# A helical minibinder against an RNA helicase

A lone histidine sits among the leucines and alanines of a helical surface on a superfamily II RNA helicase from Actinomycetota. That surface was the target for an 87-residue minibinder. Every structure and every change in binding here came from computation, not measurement.

The target, possibly one domain of the protein: METRHRTPEVSLREVFLRATEGLPGVAGRDYRGAVVAEALGYLQEGFGAHYATQQAASDDAILVGDHAYALAVETIARLDEPRFVGVASRMIRDGAGEISRGNSVAISLWTPHLAQLLGIISGEGEERSKERIKDAIVEVTDDAQ

The starting binder: MKLTKKEKIILSNIKLFIKVLKRLIKTIDKSSNSKEVDEAKEVIYEFYGNMYDRVEKIKKSKKASEEMNKVIEKLLKVIDEFIEKYE

The two are predicted to dock like this:
Amino acid sequence: METRHRTPEVSLREVFLRATEGLPGVAGRDYRGAVVAEALGYLQEGFGAHYATQQAASDDAILVGDHAYALAVETIARLDEPRFVGVASRMIRDGAGEISRGNSVAISLWTPHLAQLLGIISGEGEERSKERIKDAIVEVTDDAQ
Amino acid sequence: MKLTKKEKIILSNIKLFIKVLKRLIKTIDKSSNSKEVDEAKEVIYEFYGNMYDRVEKIKKSKKASEEMNKVIEKLLKVIDEFIEKYE
């Protein structure tokens, strides 16, 4: 049996946790970081299931992916901050767009969205938040090697 | 009556969606920011649209369990209340 090697998928959960932990002061210990990271993990599961469904046309995989999306939004909605829900909604929409075009959903697609989520917690500007997310992606990628 | 594997997954998804809808409606009720309200509405419409075909197929099939029918009725009632209040 021939086994194909795949590049390890970079975890959205770990990227966001890393970026949050790097924030100064009380923002680095804000509990919302862990909740958002958990939701991002569910989103990534959803993207994976829907991408695989496009390859194999499986009703069960579509349902699993929809379940993961629902878990993600339910998780982030518990924070009672509509801006988090808005970002999650846009990620689902943008990810669905990439999948419909036949593309896998690469982690770099999410830099603006992750920066928006981080900025809600940190209060920092968009460009600084993007720098933190890019750094976290590099760090998590290097750790997965 | 024992639910099939597919029915269990669908039931779980609908139950989670009901929780999401109720949370989003509560968020809309509290928000004074029109952009945040519009974004929450978009989430509601997106999730409902994604589920619409599945819900309609289940209703038309008339093979759904009593538990599934009750949960679908609850979902539709929450959506009707949202439309009545915010449309």

The binder's first helix ran from the target's Leu63 past that histidine, His67, toward Pro82. Its second helix covered the target's Val85 and Ser89 and offered glutamates to Arg90 and Arg93. Each variant was built on the running best and compared with it.

## The first helix and the charged rim

Against the target, the V20A/R23H form was predicted to perform on a par with the running best, the starting design. The binder's Ala20 kept valine's contact with target Val73 but no longer reached Glu74. His23 still lay against the target's Ala77 and Arg78, with a hydrogen bond to Asp80 replacing arginine's salt bridge. Neither substitution was kept.

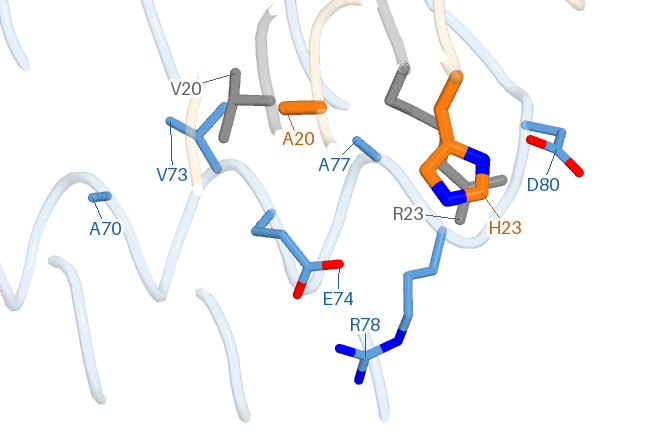
V20A and R23H near target Val73, Glu74 and Asp80, with old side chains gray, new ones orange and target residues blue. Each close-up shows one of several predicted models, with close polar atoms joined by dashes; the discussion ignores those that don't recur across predictions.

L16F/E36D in the binder was expected to lower affinity. Phe16 retained leucine's contacts with target His67, Ala70 and Leu71 but lost Glu74, while the binder's Ser12 and Asn13 let go of His67. The shorter Asp36 only grazed the target's Pro82 and Arg83, where glutamate had rested. Either a rigid ring or a shorter acid could have loosened the fit.

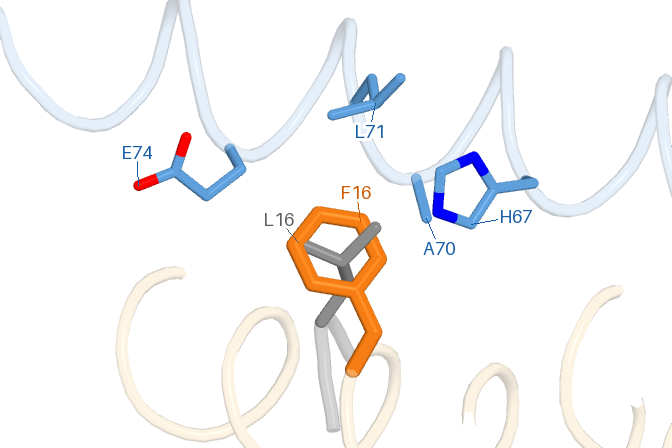
L16F beside target His67, Ala70, Leu71 and Glu74.

Given R23K/E42Q/V43K/F47Y, the binder was predicted to bind far worse. No reliable pose emerged, leaving only the old contacts to reason from. The binder's Val43 and Phe47 had covered target Val85 and Val73, greasy surfaces likely to suit lysine's charge or tyrosine's hydroxyl poorly. Glutamine at 42 also removed the charge that had paired with target Arg93.

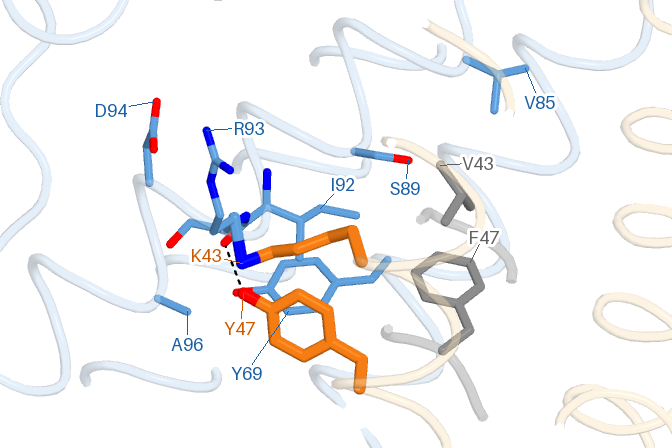
V43K and F47Y with target Val85, Ser89, Ile92 and Arg93.

The I10R/L24E/E36Q/E39N form also performed far worse in the prediction, and its placement was uncertain. It put charges where the binder's Ile10 and Leu24 had touched target Leu63 and Val85, and removed the acid that paired with target Arg90. Those losses may have outweighed any relief from neutralizing binder Glu36, which had sat near target Glu81.

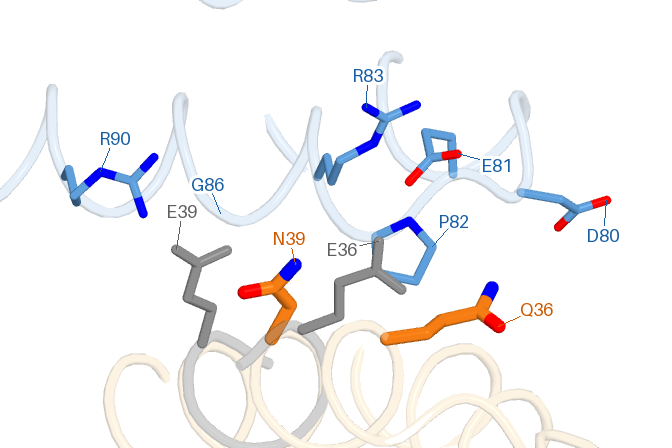
E36Q and E39N near target Glu81, Pro82, Arg83 and Arg90.

V20Y/E39N was expected to lower affinity sharply, again without a dependable pose. Tyrosine may have been too large for the space the binder's Val20 filled against target Val73 and Glu74. However, both variants carrying E39N had fared very badly, so losing the salt bridge to target Arg90 was an equally plausible cause.

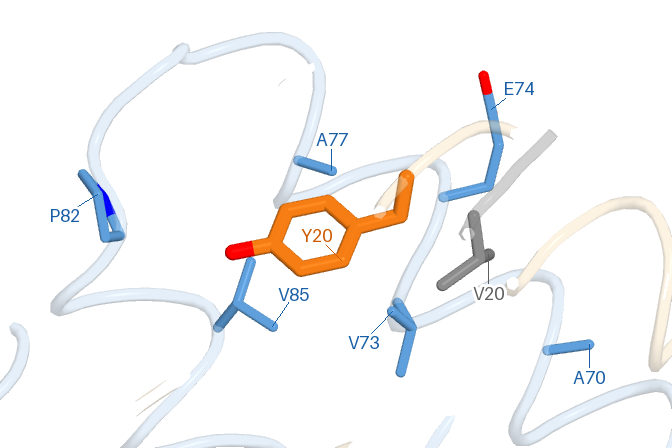
V20Y among target Ala70, Val73, Glu74 and Ala77.

With K6N/V20N, the binder was predicted to bind worse, and its position could not be settled. Its Lys6 had paired with target Asp59 and leaned on Leu63. Asparagine there gave up the charge, while asparagine at 20 brought a polar amide to a spot facing target Val73, where it might have lacked hydrogen-bond partners.

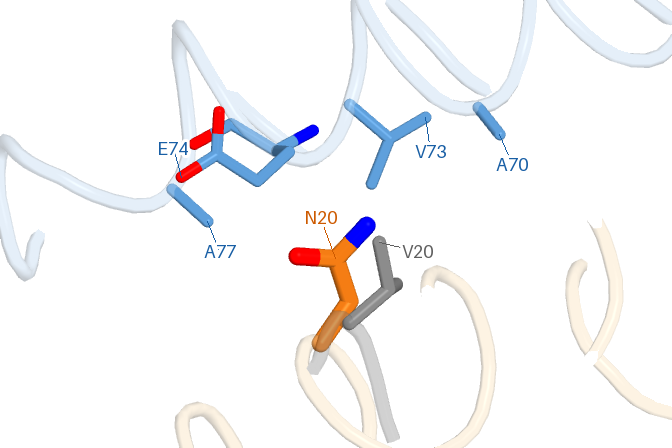
V20N with target Ala70, Val73, Glu74 and Ala77.

## Around the target's Leu63, His67 and Val73

The K6S/I10V/N13Q/E42W form was modelled as on a par with the running best. The binder's Ser6 and Val10 made no lasting contact, and Gln13 stayed on target His67 but lost asparagine's hydrogen bond to the Leu63 backbone. Trp42 traded a salt bridge with target Arg93 for packing against it and Ile92, perhaps offsetting those losses. The starting design stayed in place.

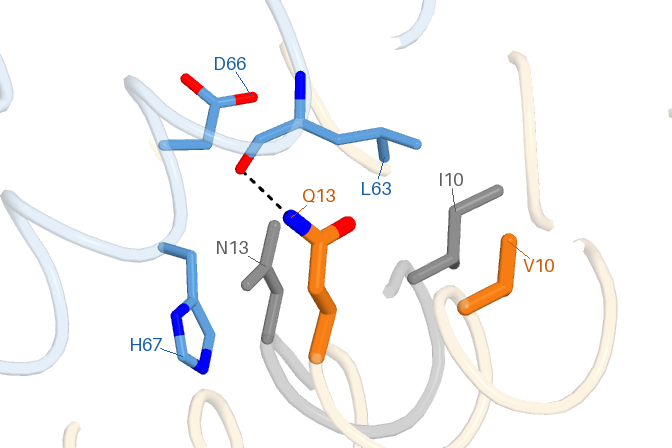
I10V and N13Q beside target Leu63, Asp66 and His67.

I10V/R23H was expected to leave affinity about the same. The binder's Val10, one carbon smaller than isoleucine, only brushed target Leu63, and His23 offered just a hydrogen bond to target Asp80. Neither was adopted, but repeated ties suggested that both positions tolerated some change.

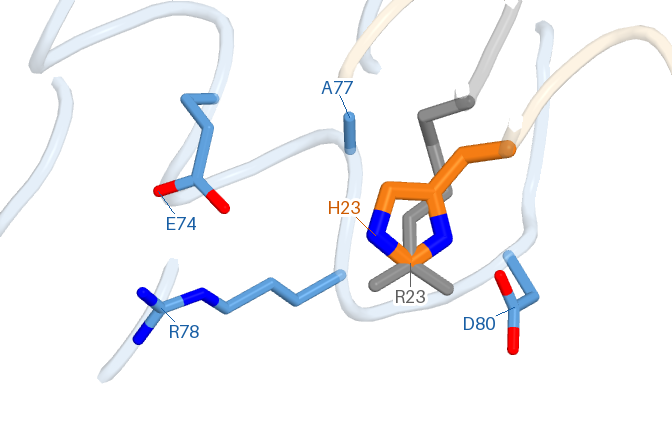
R23H near target Glu74, Ala77, Arg78 and Asp80.

Given K15Q/V20A, the binder was predicted to bind better, and this became the running best. Its position 15 had no steady target contact before or after. Ala20 again touched only target Val73, but now the binder's Phe17 settled onto target Ala70 and Val73, and Asn13 reached Ala70. A smaller side chain may have let the helix sit closer, though V20A had only tied when paired with R23H.

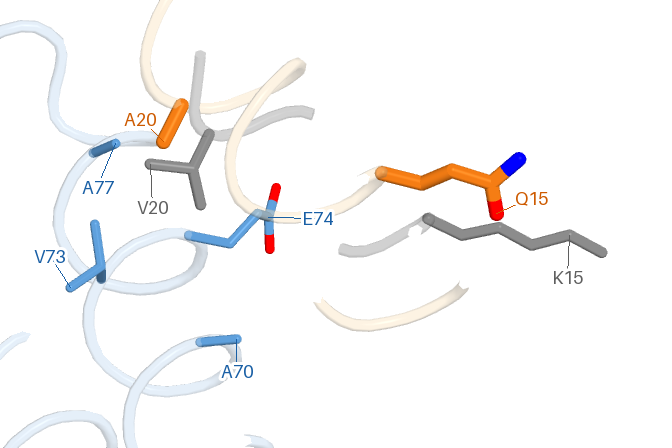
K15Q and V20A, with target Ala70, Val73, Glu74 and Ala77.

The I9V/F17Y form outperformed the new running best in the prediction and was carried forward. The binder's Val9 touched target Leu63 as isoleucine had, and Tyr17 covered target Ala70 and Val73 as phenylalanine had. The unchanged contacts did not explain the gain.

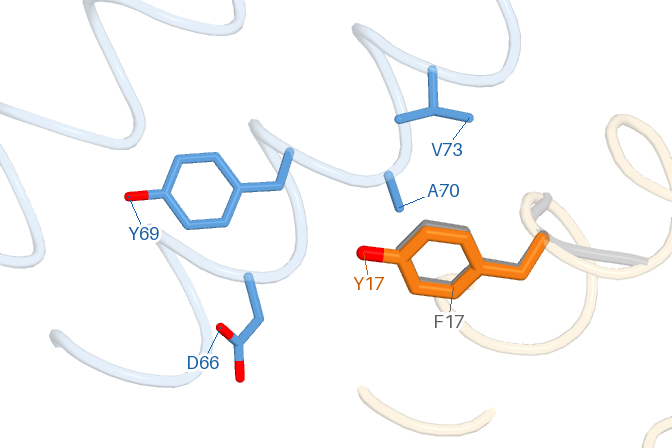
F17Y beside target Asp66, Tyr69, Ala70 and Val73.

## The second helix and the target's Ser89 and Ile92

S12L/F47V was expected to leave affinity roughly intact, and was not kept. The binder's Leu12 rested against target His67, which serine had hardly reached. Val47 held on to target Val73 but lost phenylalanine's contact with Val85. Packing gained on one helix may have balanced packing lost on the other.

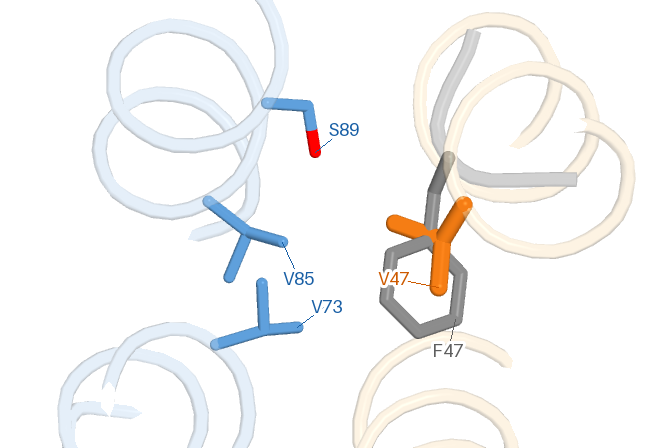
F47V with target Val73, Val85 and Ser89.

With A20P/E46R/F47W/N50D, the binder was predicted to bind far worse. Its Glu46 had formed a salt bridge with target Arg93; Arg46 hydrogen-bonded to target Ser89 but set positive charge against positive charge. Asp50 lost asparagine's hydrogen bond to the target's Ser89 backbone. Pro20 and Trp47 both still touched target Val73, although proline lacks the backbone NH a helix needs and may have strained it.

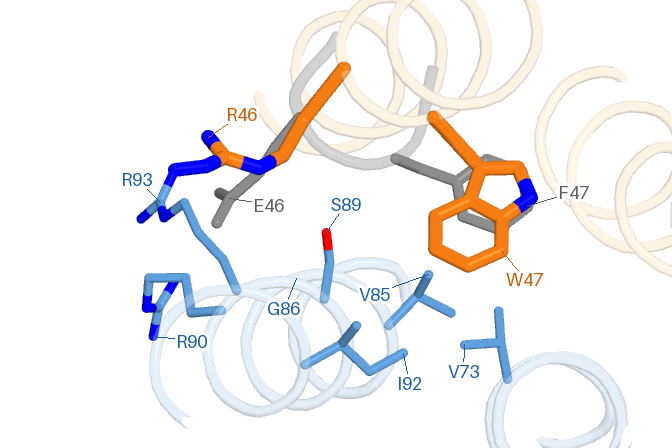
E46R and F47W near target Val73, Ser89, Ile92 and Arg93.

The L21M/E46L form was modelled as far worse than the running best. The binder's position 21 made no steady target contact with either side chain. Leu46 gave up glutamate's contacts with target Arg90 and Arg93 and lay on Ile92 instead. The pose shifted, and the binder's Asn13 lost its hydrogen bond to target His67 while gaining one to the Leu63 backbone.

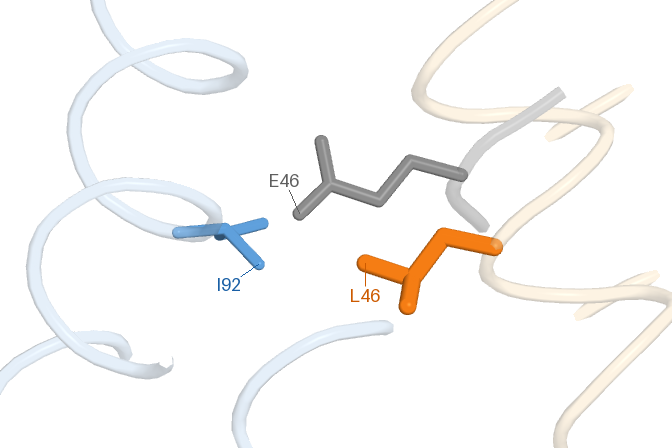
E46L beside target Ile92, with the old binder laid onto the new pose.

V9M/V43I/E46L/S61I was expected to raise affinity, and became the running best. The binder's Met9 stayed on target Leu63, and position 61 remained clear of the target. As the pose shifted, Ile43 met target Val73 and Ser89, where valine had touched Pro82, Val85 and Gly86. Leu46 again swapped the salt bridge for target Ile92. Since E46L also featured in a large predicted loss, its value probably depended on its companions, perhaps the larger hydrophobe one turn away at 43.

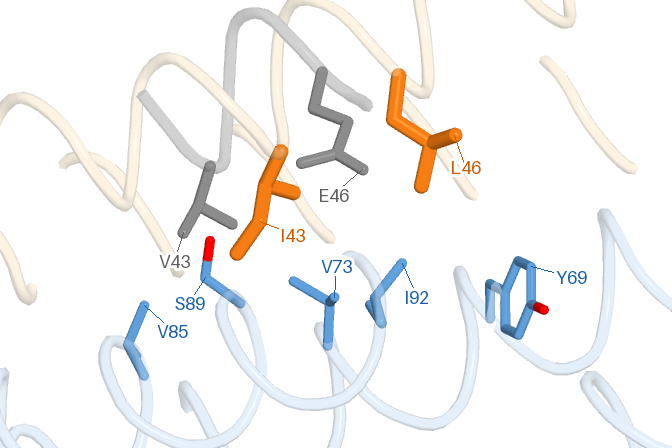
V43I and E46L with target Val73, Ser89 and Ile92, with the old binder laid onto the new pose.

## Between the target's Asp66 and Val85

Given N50I/K63G, the binder was predicted to bind worse. Its Asn50 had hydrogen-bonded to target Asp66, whereas isoleucine could only skim Asp66 and Ile92, and the pose moved. The binder's loop position 63 had no steady contact either way. The lost hydrogen bond was a likely cause, though glycine could also have loosened the loop.

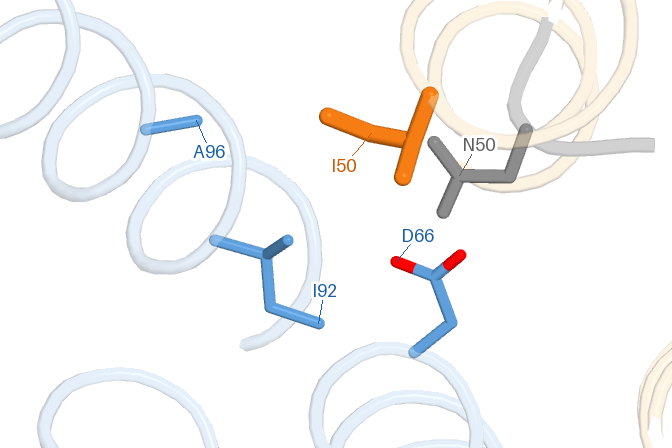
N50I near target Asp66, Ile92 and Ala96, with the old binder laid onto the new pose.

The A40I/I58E form fell below the running best in the prediction. The binder's Ile40 reached target Val85, which alanine had not, but its Thr27 lost a hydrogen bond to the target's Ala77 backbone. Position 58 stayed off the target. Added bulk may have displaced neighboring contacts, or glutamate may have disturbed the binder's own packing.

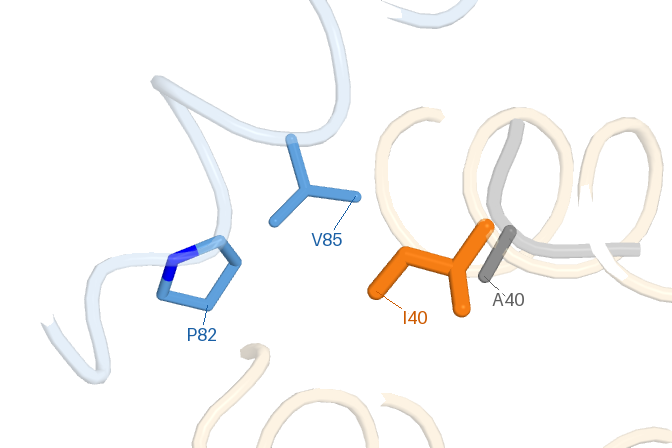
A40I beside target Pro82 and Val85.

D38K/F47V was expected to lower affinity. The binder's position 38 made no steady contact with either charge. Phe47 had covered target Ala70 and Val73, but valine only grazed Val73, Val85 and Ser89, and the pose shifted. F47V had tied earlier alongside S12L, so the ring may have mattered more in this pose, or Leu12 may have masked its loss.

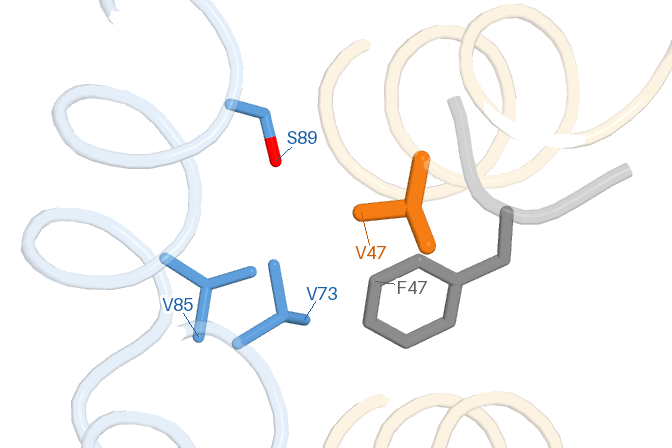
F47V with target Val73, Val85 and Ser89, with the old binder laid onto the new pose.

## What the target wants from a binder

The best design overall carried I9M/K15Q/F17Y/V20A/V43I/E46L/S61I relative to the start. It was predicted to bind far better, with a confidently modelled interface.

Its sequence: MKLTKKEKMILSNIQLYIKALKRLIKTIDKSSNSKEVDEAKEIIYLFYGNMYDRVEKIKKIKKASEEMNKVIEKLLKVIDEFIEKYE

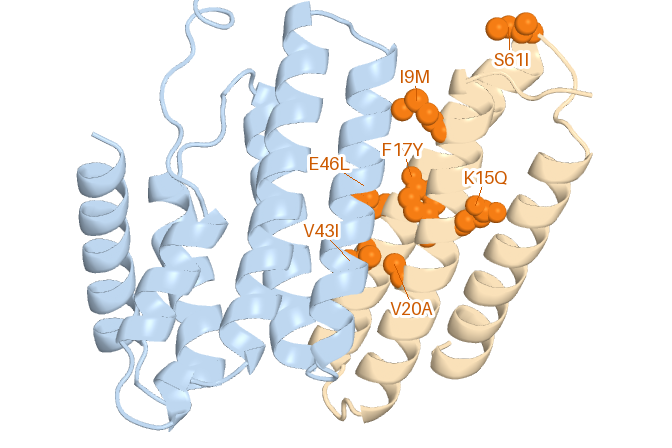
The final complex, with the target pale blue, the binder pale orange and side chains that differ from the start as orange spheres.

The predictions favored hydrophobic cover through the middle of the site. Binder positions 9 and 10 lay on target Leu63, Leu16 on His67 and Leu71, and Leu24 on Val85. Aromatics at binder 17 and 47 met target Ala70, with Phe47 and Ile43 covering Val73 and a small alanine nearby at 20. Leucine at binder 46 suited target Ile92 in only one of two combinations.

Around that core, the predictions favored polar partners: binder Asn13 for the target's Leu63 backbone, Asn50 and Arg54 for Asp66, and acids at 39 and 42 for Arg90 and Arg93. The salt bridges from binder 6 and 42 appeared replaceable, while every variant lacking Glu39 fared badly.

The predictions argued against charges at binder 24 and 43, a bulky, polar or helix-breaking residue at 20, and a positive charge at 46 facing target Arg93. Because every variant combined substitutions, these preferences remain inferences.